An exposed phenylalanine on a helix of the antitoxin HicB marked one end of the site examined here, which ran across neighbouring strands to a loop bearing a tryptophan. The binder was a 75-residue minibinder that laid two helices against this surface. Nothing was tested experimentally: all structures and effects on binding were model predictions.

Target sequence: MTNYAVDAEHTGKWWVLQCREFPGAITQVRRLDQADQIVEAISFVSGDSPDTITVTVQPRLPDELGALISTAQAQRQRARELEASAARDLTRGARELVAHGLSQRDAAVILGVSHQRVHQLVTADALSTG

Starting binder sequence: SKETMDILNFIDNTLDEMIHGLNQLLNALRKAAKASGGETKKIILELADFTVSEIEKLMAAKRAVRAAKEEEARQ

Predicted structure:
Amino acid sequence: MTNYAVDAEHTGKWWVLQCREFPGAITQVRRLDQADQIVEAISFVSGDSPDTITVTVQPRLPDELGALISTAQAQRQRARELEASAARDLTRGARELVAHGLSQRDAAVILGVSHQRVHQLVTADALSTG
Amino acid sequence: SKETMDILNFIDNTLDEMIHGLNQLLNALRKAAKASGGETKKIILELADFTVSEIEKLMAAKRAVRAAKEEEARQ
Repeated sequence: MTNYAVDAEHTGKWWVLQCREFPGAITQVRRLDQADQIVEAISFVSGDSPDTITVTVQPRLPDELGALISTAQAQRQRARELEASAARDLTRGARELVAHGLSQRDAAVILGVSHQRVHQLVTADALSTG
Repeated sequence: SKETMDILNFIDNTLDEMIHGLNQLLNALRKAAKASGGETKKIILELADFTVSEIEKLMAAKRAVRAAKEEEARQ
């Protein structure tokens, strides 16, 4: 398996893809998820079998768009991390309330979730230390 | 000006059409090379190399037109 770097530039209607290691491997696609279409051009130029070729696409973006997208991606990642942390805290809270003698229904009222959700939190992965 | 922007848009669109046509030609040349041998194949591969070079030049021109459009939009 050989992985090739592929530069991608949007020209209005198309993405023009060009293999960095083999510049003669150029193709156009409508969407970046079609980038594997350059594999045949790379195979032709390199002599490698298409089955042995993988690509990593590196889009060319204006600096201001690149910064905006990086910020959005970082914010999305932070939100995922906060969601995971909140789920862990909710599980710990539900288990502690029940361990202190509260019913699952009372724990649900306190935590602001459904009784079914509390049941899931205290029984699912119960052997897993959190 | 509006006239300048209209000219830049025309050039930009024309370059896009030329790049697309050259990409279609390159695809055809690769297919022809696979079906050819000897001196014929060599000539087709040389034309493919030339076609790649022309695509690269047109891509550079497209970048220059885009930069000019951005400068005009700020005026």

Each variant was compared with the parent sequence, meaning the best design up to that point, initially the starting binder.

R30T, in the binder's first helix, was predicted to be very harmful. In the parent, R30 hydrogen-bonded to the backbone of target G24 and I26 and lay against target A41 and F44, bridging the strand and helix portions of the site. With threonine, the binder could not be placed reliably on the target. This short, branched side chain probably could not span the same distance.

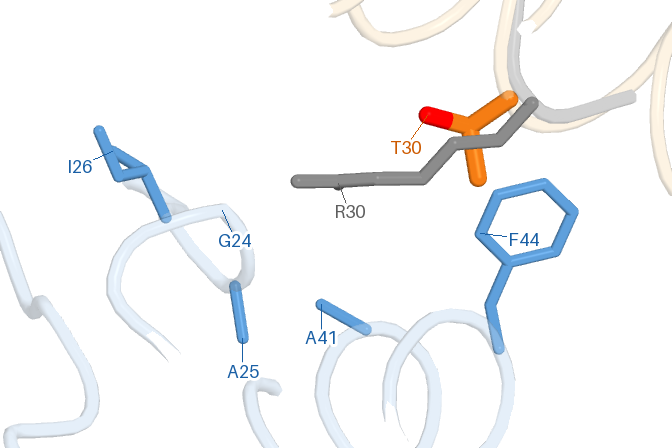
R30T overlaid on the parent pose, with the old side chain in gray, the new one in orange and target G24, A25, I26, A41 and F44 in blue. The close-ups each come from a single predicted structure, whose polar contacts are dashed; a bond that most other predictions lack is treated as absent in the text.

R30M was also predicted to be strongly harmful, and no dependable binding mode emerged. Methionine is long and flexible enough to mimic the nonpolar stem of arginine, but its side chain donates no hydrogen bonds. Nonpolar contact with target A41 and F44 therefore appeared insufficient at this position.

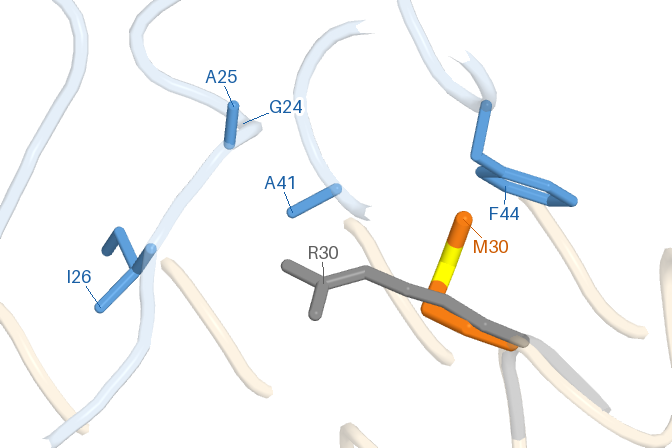
R30M on the parent pose, beside target G24, I26, A41 and F44.

The conservative change R30K was predicted to be severely harmful. Although lysine kept the positive charge and much of the length, the binder's position became uncertain. This suggested that geometry mattered: the flat guanidinium group of arginine can donate hydrogen bonds to separate backbone carbonyls in an arrangement that a single amino group reproduces poorly.

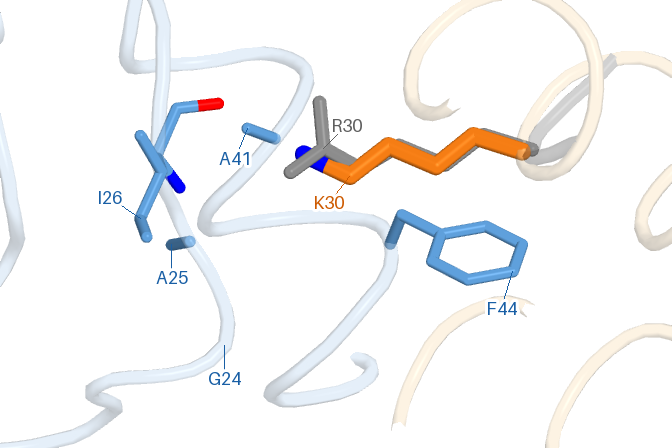
R30K superimposed on the parent pose near target G24, I26, A41 and F44.

One turn further along the first helix, A33Q was predicted to be highly harmful. The alanine methyl group had rested against target F44, a ring also contacted by binder R30, K34 and L45. The variant gave no trustworthy complex, possibly because a longer, polar side chain had too little room in this cluster.

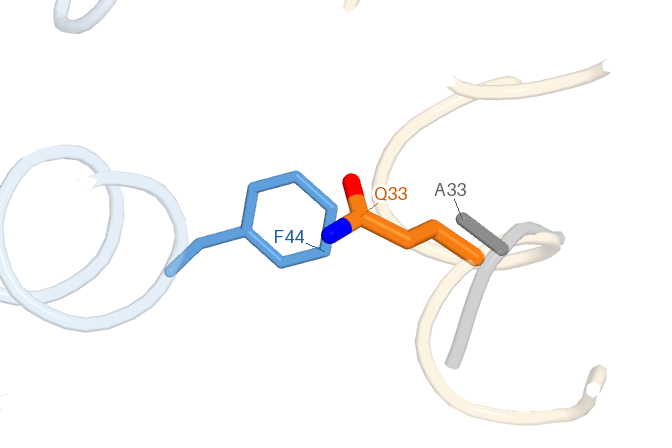
A33Q placed on the parent pose next to target F44.

For R30Y, the predicted effect was very harmful, and the binder had no well-defined orientation. Tyrosine offered a ring that might have met target F44, but its rigid shape and single hydroxyl were presumably poor substitutes for the arginine's bonds to the backbone of target G24 and I26.

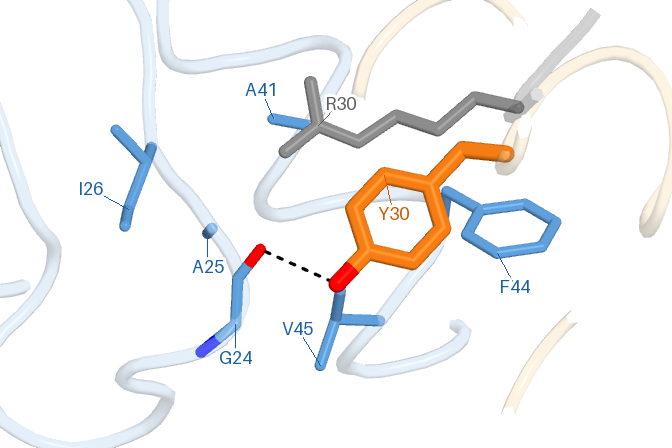
R30Y with target G24, I26, A41, F44 and V45.

V52A, in the second helix, was predicted to be strongly harmful. Valine had fitted against target G24 and I26, the same residues whose backbone binder R30 engaged. Removing two methyl groups left no reliable placement, consistent with a need for enough nonpolar bulk to cover this patch, where the glycine supplied no side chain of its own.

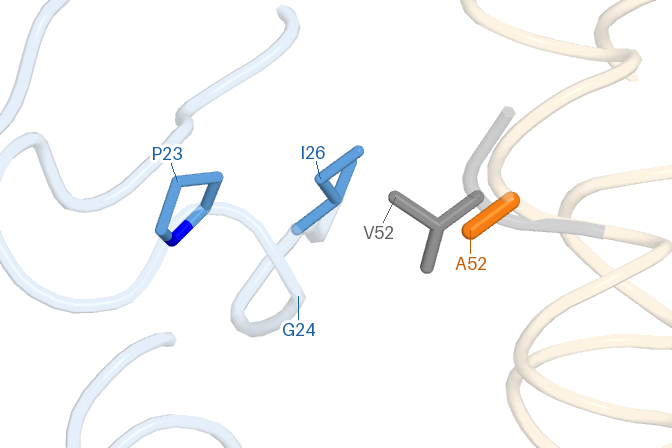
V52A overlaid on the parent pose, with target P23, G24 and I26.

The charge reversal R30E was predicted to be severely harmful. Its complex was too uncertain to interpret, but a carboxylate cannot donate hydrogen bonds and would be expected to repel backbone carbonyl oxygens. Threonine, methionine, lysine, tyrosine and glutamate had thus all fared badly here, pointing to arginine's particular combination of reach and donor geometry.

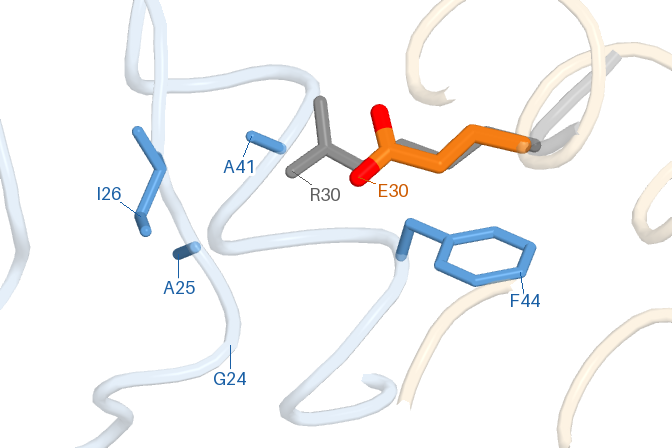
R30E on the parent pose, alongside target G24, I26, A41 and F44.

N23D, in the first helix, was predicted to be very harmful. Asparagine had lain against target Q28, whereas the aspartate variant could not be positioned with confidence. Because the two side chains are nearly the same size, the likely cost was that of bringing a negative charge against the target's strands without a compensating partner.

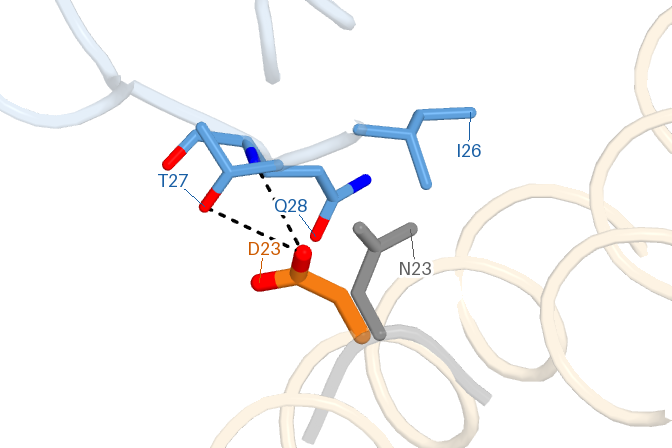
N23D with target I26, T27 and Q28.

R63W, in the second helix, was predicted to be harmless but brought no gain, so the parent sequence was kept. Arginine had touched target E9 and R60, forming a salt bridge with the first while sitting near the like charge of the second. Tryptophan touched both and hydrogen-bonded to E9, so relief of the repulsion may have offset the lost salt bridge. Elsewhere, binder I55 lost contact with target I26, and binder E70 no longer lay near target E64.

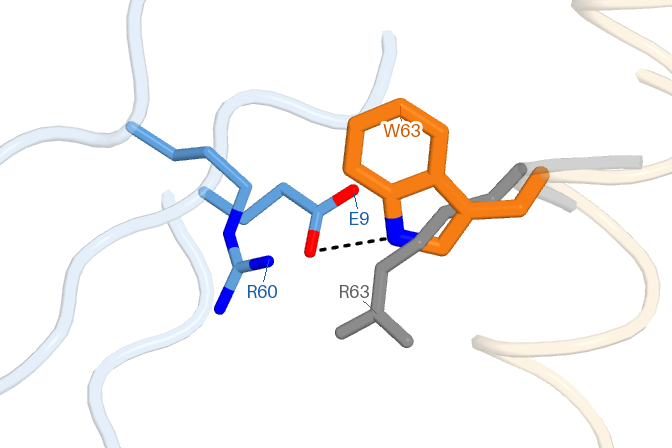
R63W with target E9 and R60.

A turn further on, R66E was predicted to be harmful, though less so than the changes at position 30. R66 had made a salt bridge with target E9 and a hydrogen bond to the backbone of target H10. The variant had no dependable binding mode. Glutamate probably forfeited both interactions and set one negative charge against another.

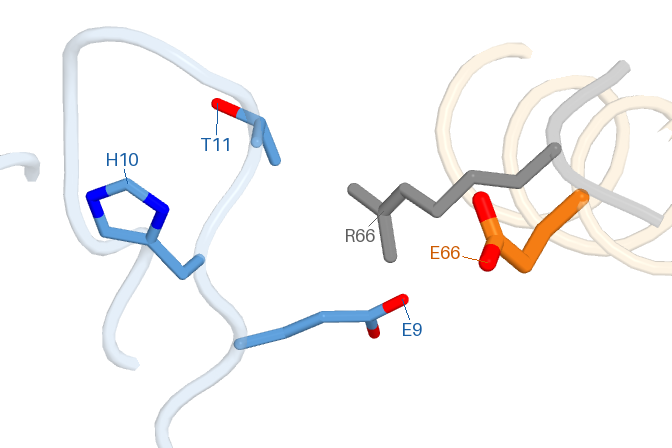
R66E near target E9, H10 and T11.

E56K, also in the second helix, was predicted to be harmful. The parent's glutamate hydrogen-bonded to target Q18, and with lysine the arrangement of the complex was uncertain. A plausible reading was that the glutamine amide was best met here by a hydrogen-bond acceptor, a role the longer, positively charged lysine could not fill.

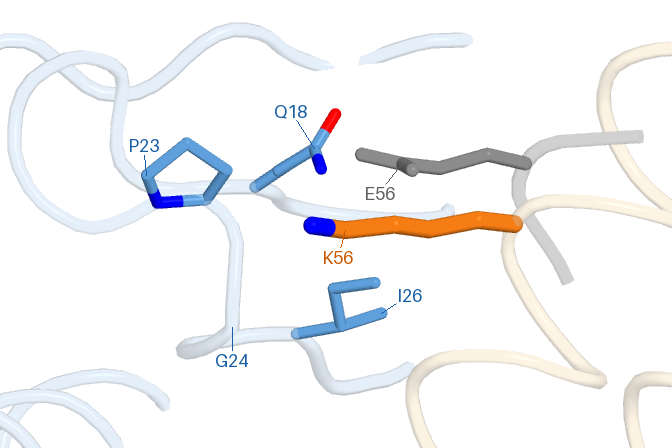
E56K with target Q18, P23, G24 and I26.

D16E, in the first helix, was predicted to be very helpful, and this variant became the parent sequence. Aspartate had made only a hydrogen bond to target T11. Glutamate kept that bond, settled against target T11, G12 and K13, and hydrogen-bonded to the backbone of target K13 and W14. The extra methylene apparently carried the carboxylate far enough to reach the loop's backbone amides, which are natural partners for a negative charge. Binder E70 also ceased to lie near target E64, although the same shift had accompanied R63W without benefit.

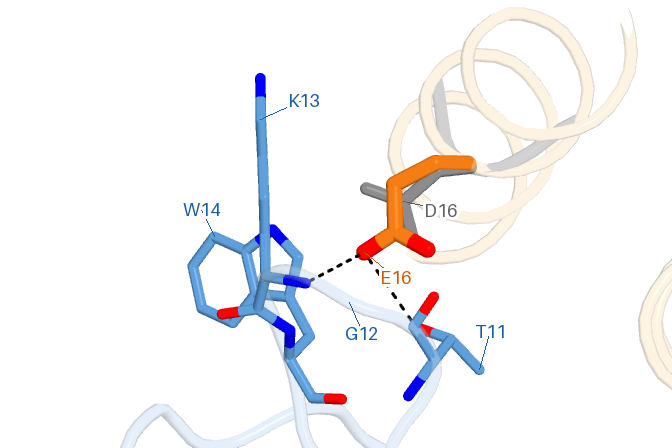
D16E beside target T11, G12, K13 and W14.

Added to the D16E parent, N23F was predicted to be helpful, making D16E+N23F the parent sequence. Where asparagine had touched only target Q28, phenylalanine spread across target V16, I26, T27 and Q28. Covering this partly nonpolar strand surface with a ring probably explained the gain, in keeping with the poor result for a small, charged aspartate. The improvement came despite the loss of contacts between binder R30 and target A41, and between binder I55 and target I26.

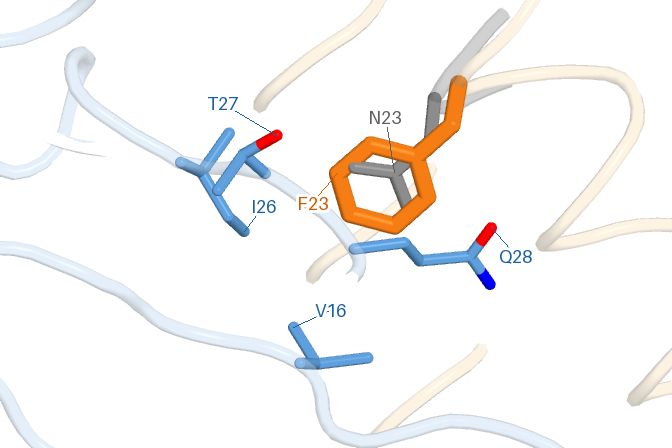
N23F with target V16, I26, T27 and Q28.

A48I, in the second helix, was predicted to be harmless, with no advantage, and was not retained. Alanine had made no consistent contact with the target, while isoleucine reached target F44. Several binder side chains already surrounded that ring, so another may have had little to add.

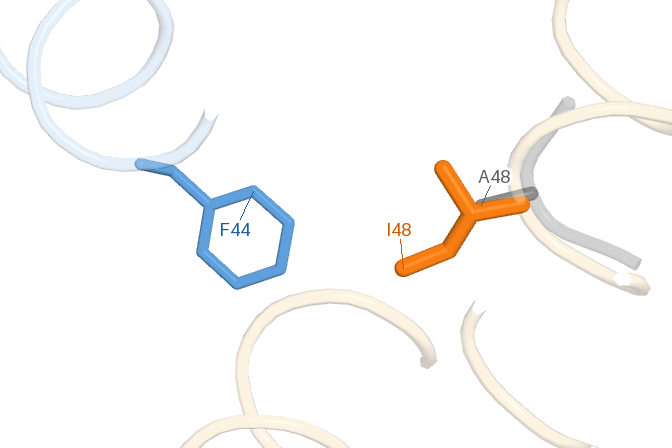
A48I next to target F44.

The prediction for I43T, in the same helix, was that it would be harmless, and the parent sequence stayed as it was. Neither isoleucine nor threonine engaged the target in any sustained way, which fitted the indifference to a smaller, more polar side chain.

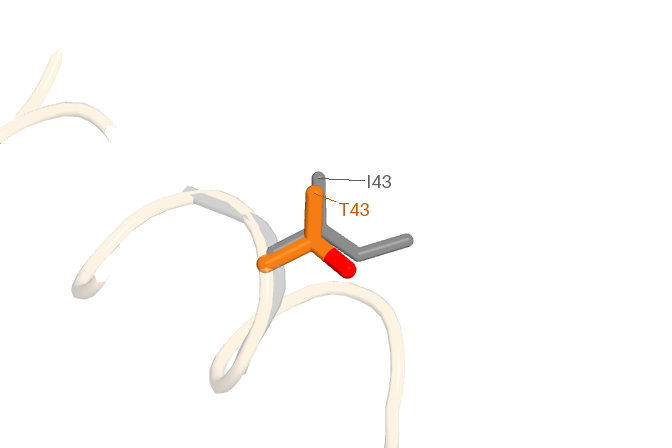
I43T on the binder, with no target residue close enough to be drawn.

E16L was predicted to be harmful, so glutamate was kept. Leucine still lay against target T11 and K13, but the hydrogen bonds to T11 and to the backbone of K13 and W14 were gone. Taken with the starting aspartate, this implied that the loop called for both reach and a hydrogen-bond acceptor, since neither a shorter carboxylate nor nonpolar contact matched glutamate.

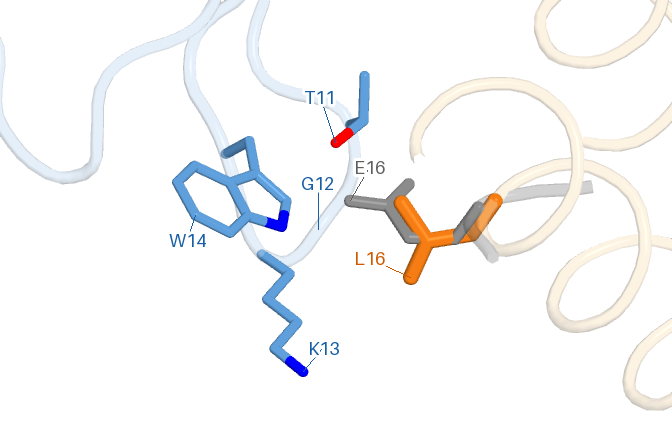
E16L with target T11, G12, K13 and W14.

E70A, near the end of the second helix, was predicted to be harmless, leaving the design about level with its parent, and was not carried forward. Neither the parent's glutamate nor the alanine had a stable contact with the target. A salt bridge appeared between binder E17 and target K13, far from the change, without evident benefit.

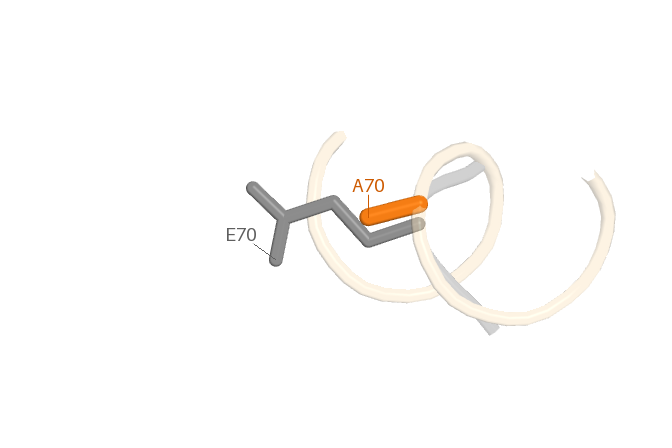
E70A on the binder, with no target residue near enough to show.

The best design overall was D16E+N23F, which was predicted to bind far better than the starting binder and had a confidently modelled interface.

Final binder sequence: SKETMDILNFIDNTLEEMIHGLFQLLNALRKAAKASGGETKKIILELADFTVSEIEKLMAAKRAVRAAKEEEARQ

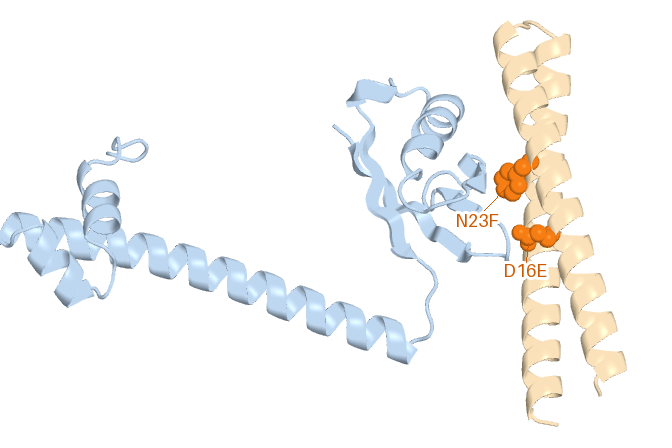
The whole final complex, with the target in pale blue, the binder in pale orange and the side chains changed by D16E+N23F as orange spheres.

Against this site on HicB, the predictions favored hydrogen bonds to exposed target backbone combined with closely fitted nonpolar contact. Binder position 30 called for arginine, directed at the backbone of target G24 and I26, and even lysine was no substitute. Position 16 was best served by glutamate, long enough to reach the backbone of target K13 and W14. Over the target's strands, the preferred residues were a large aromatic one, phenylalanine, at binder position 23 and valine rather than alanine at 52, while a small alanine suited position 33 beside target F44. Binder E56, paired with target Q18, and binder R66, paired with target E9 and H10, provided polar support. Binder H20, K34, L45, M59 and K62 also lay in the interface, but were never varied.

The predictions argued against replacing binder R30, putting aspartate at 23 or a bulkier polar residue at 33, trimming V52, shortening or removing the acidic side chain at 16, and reversing the charge at 56 or 66. Positions 43, 48, 63 and 70 each tolerated the one change tried, and an added contact did not by itself improve predicted binding.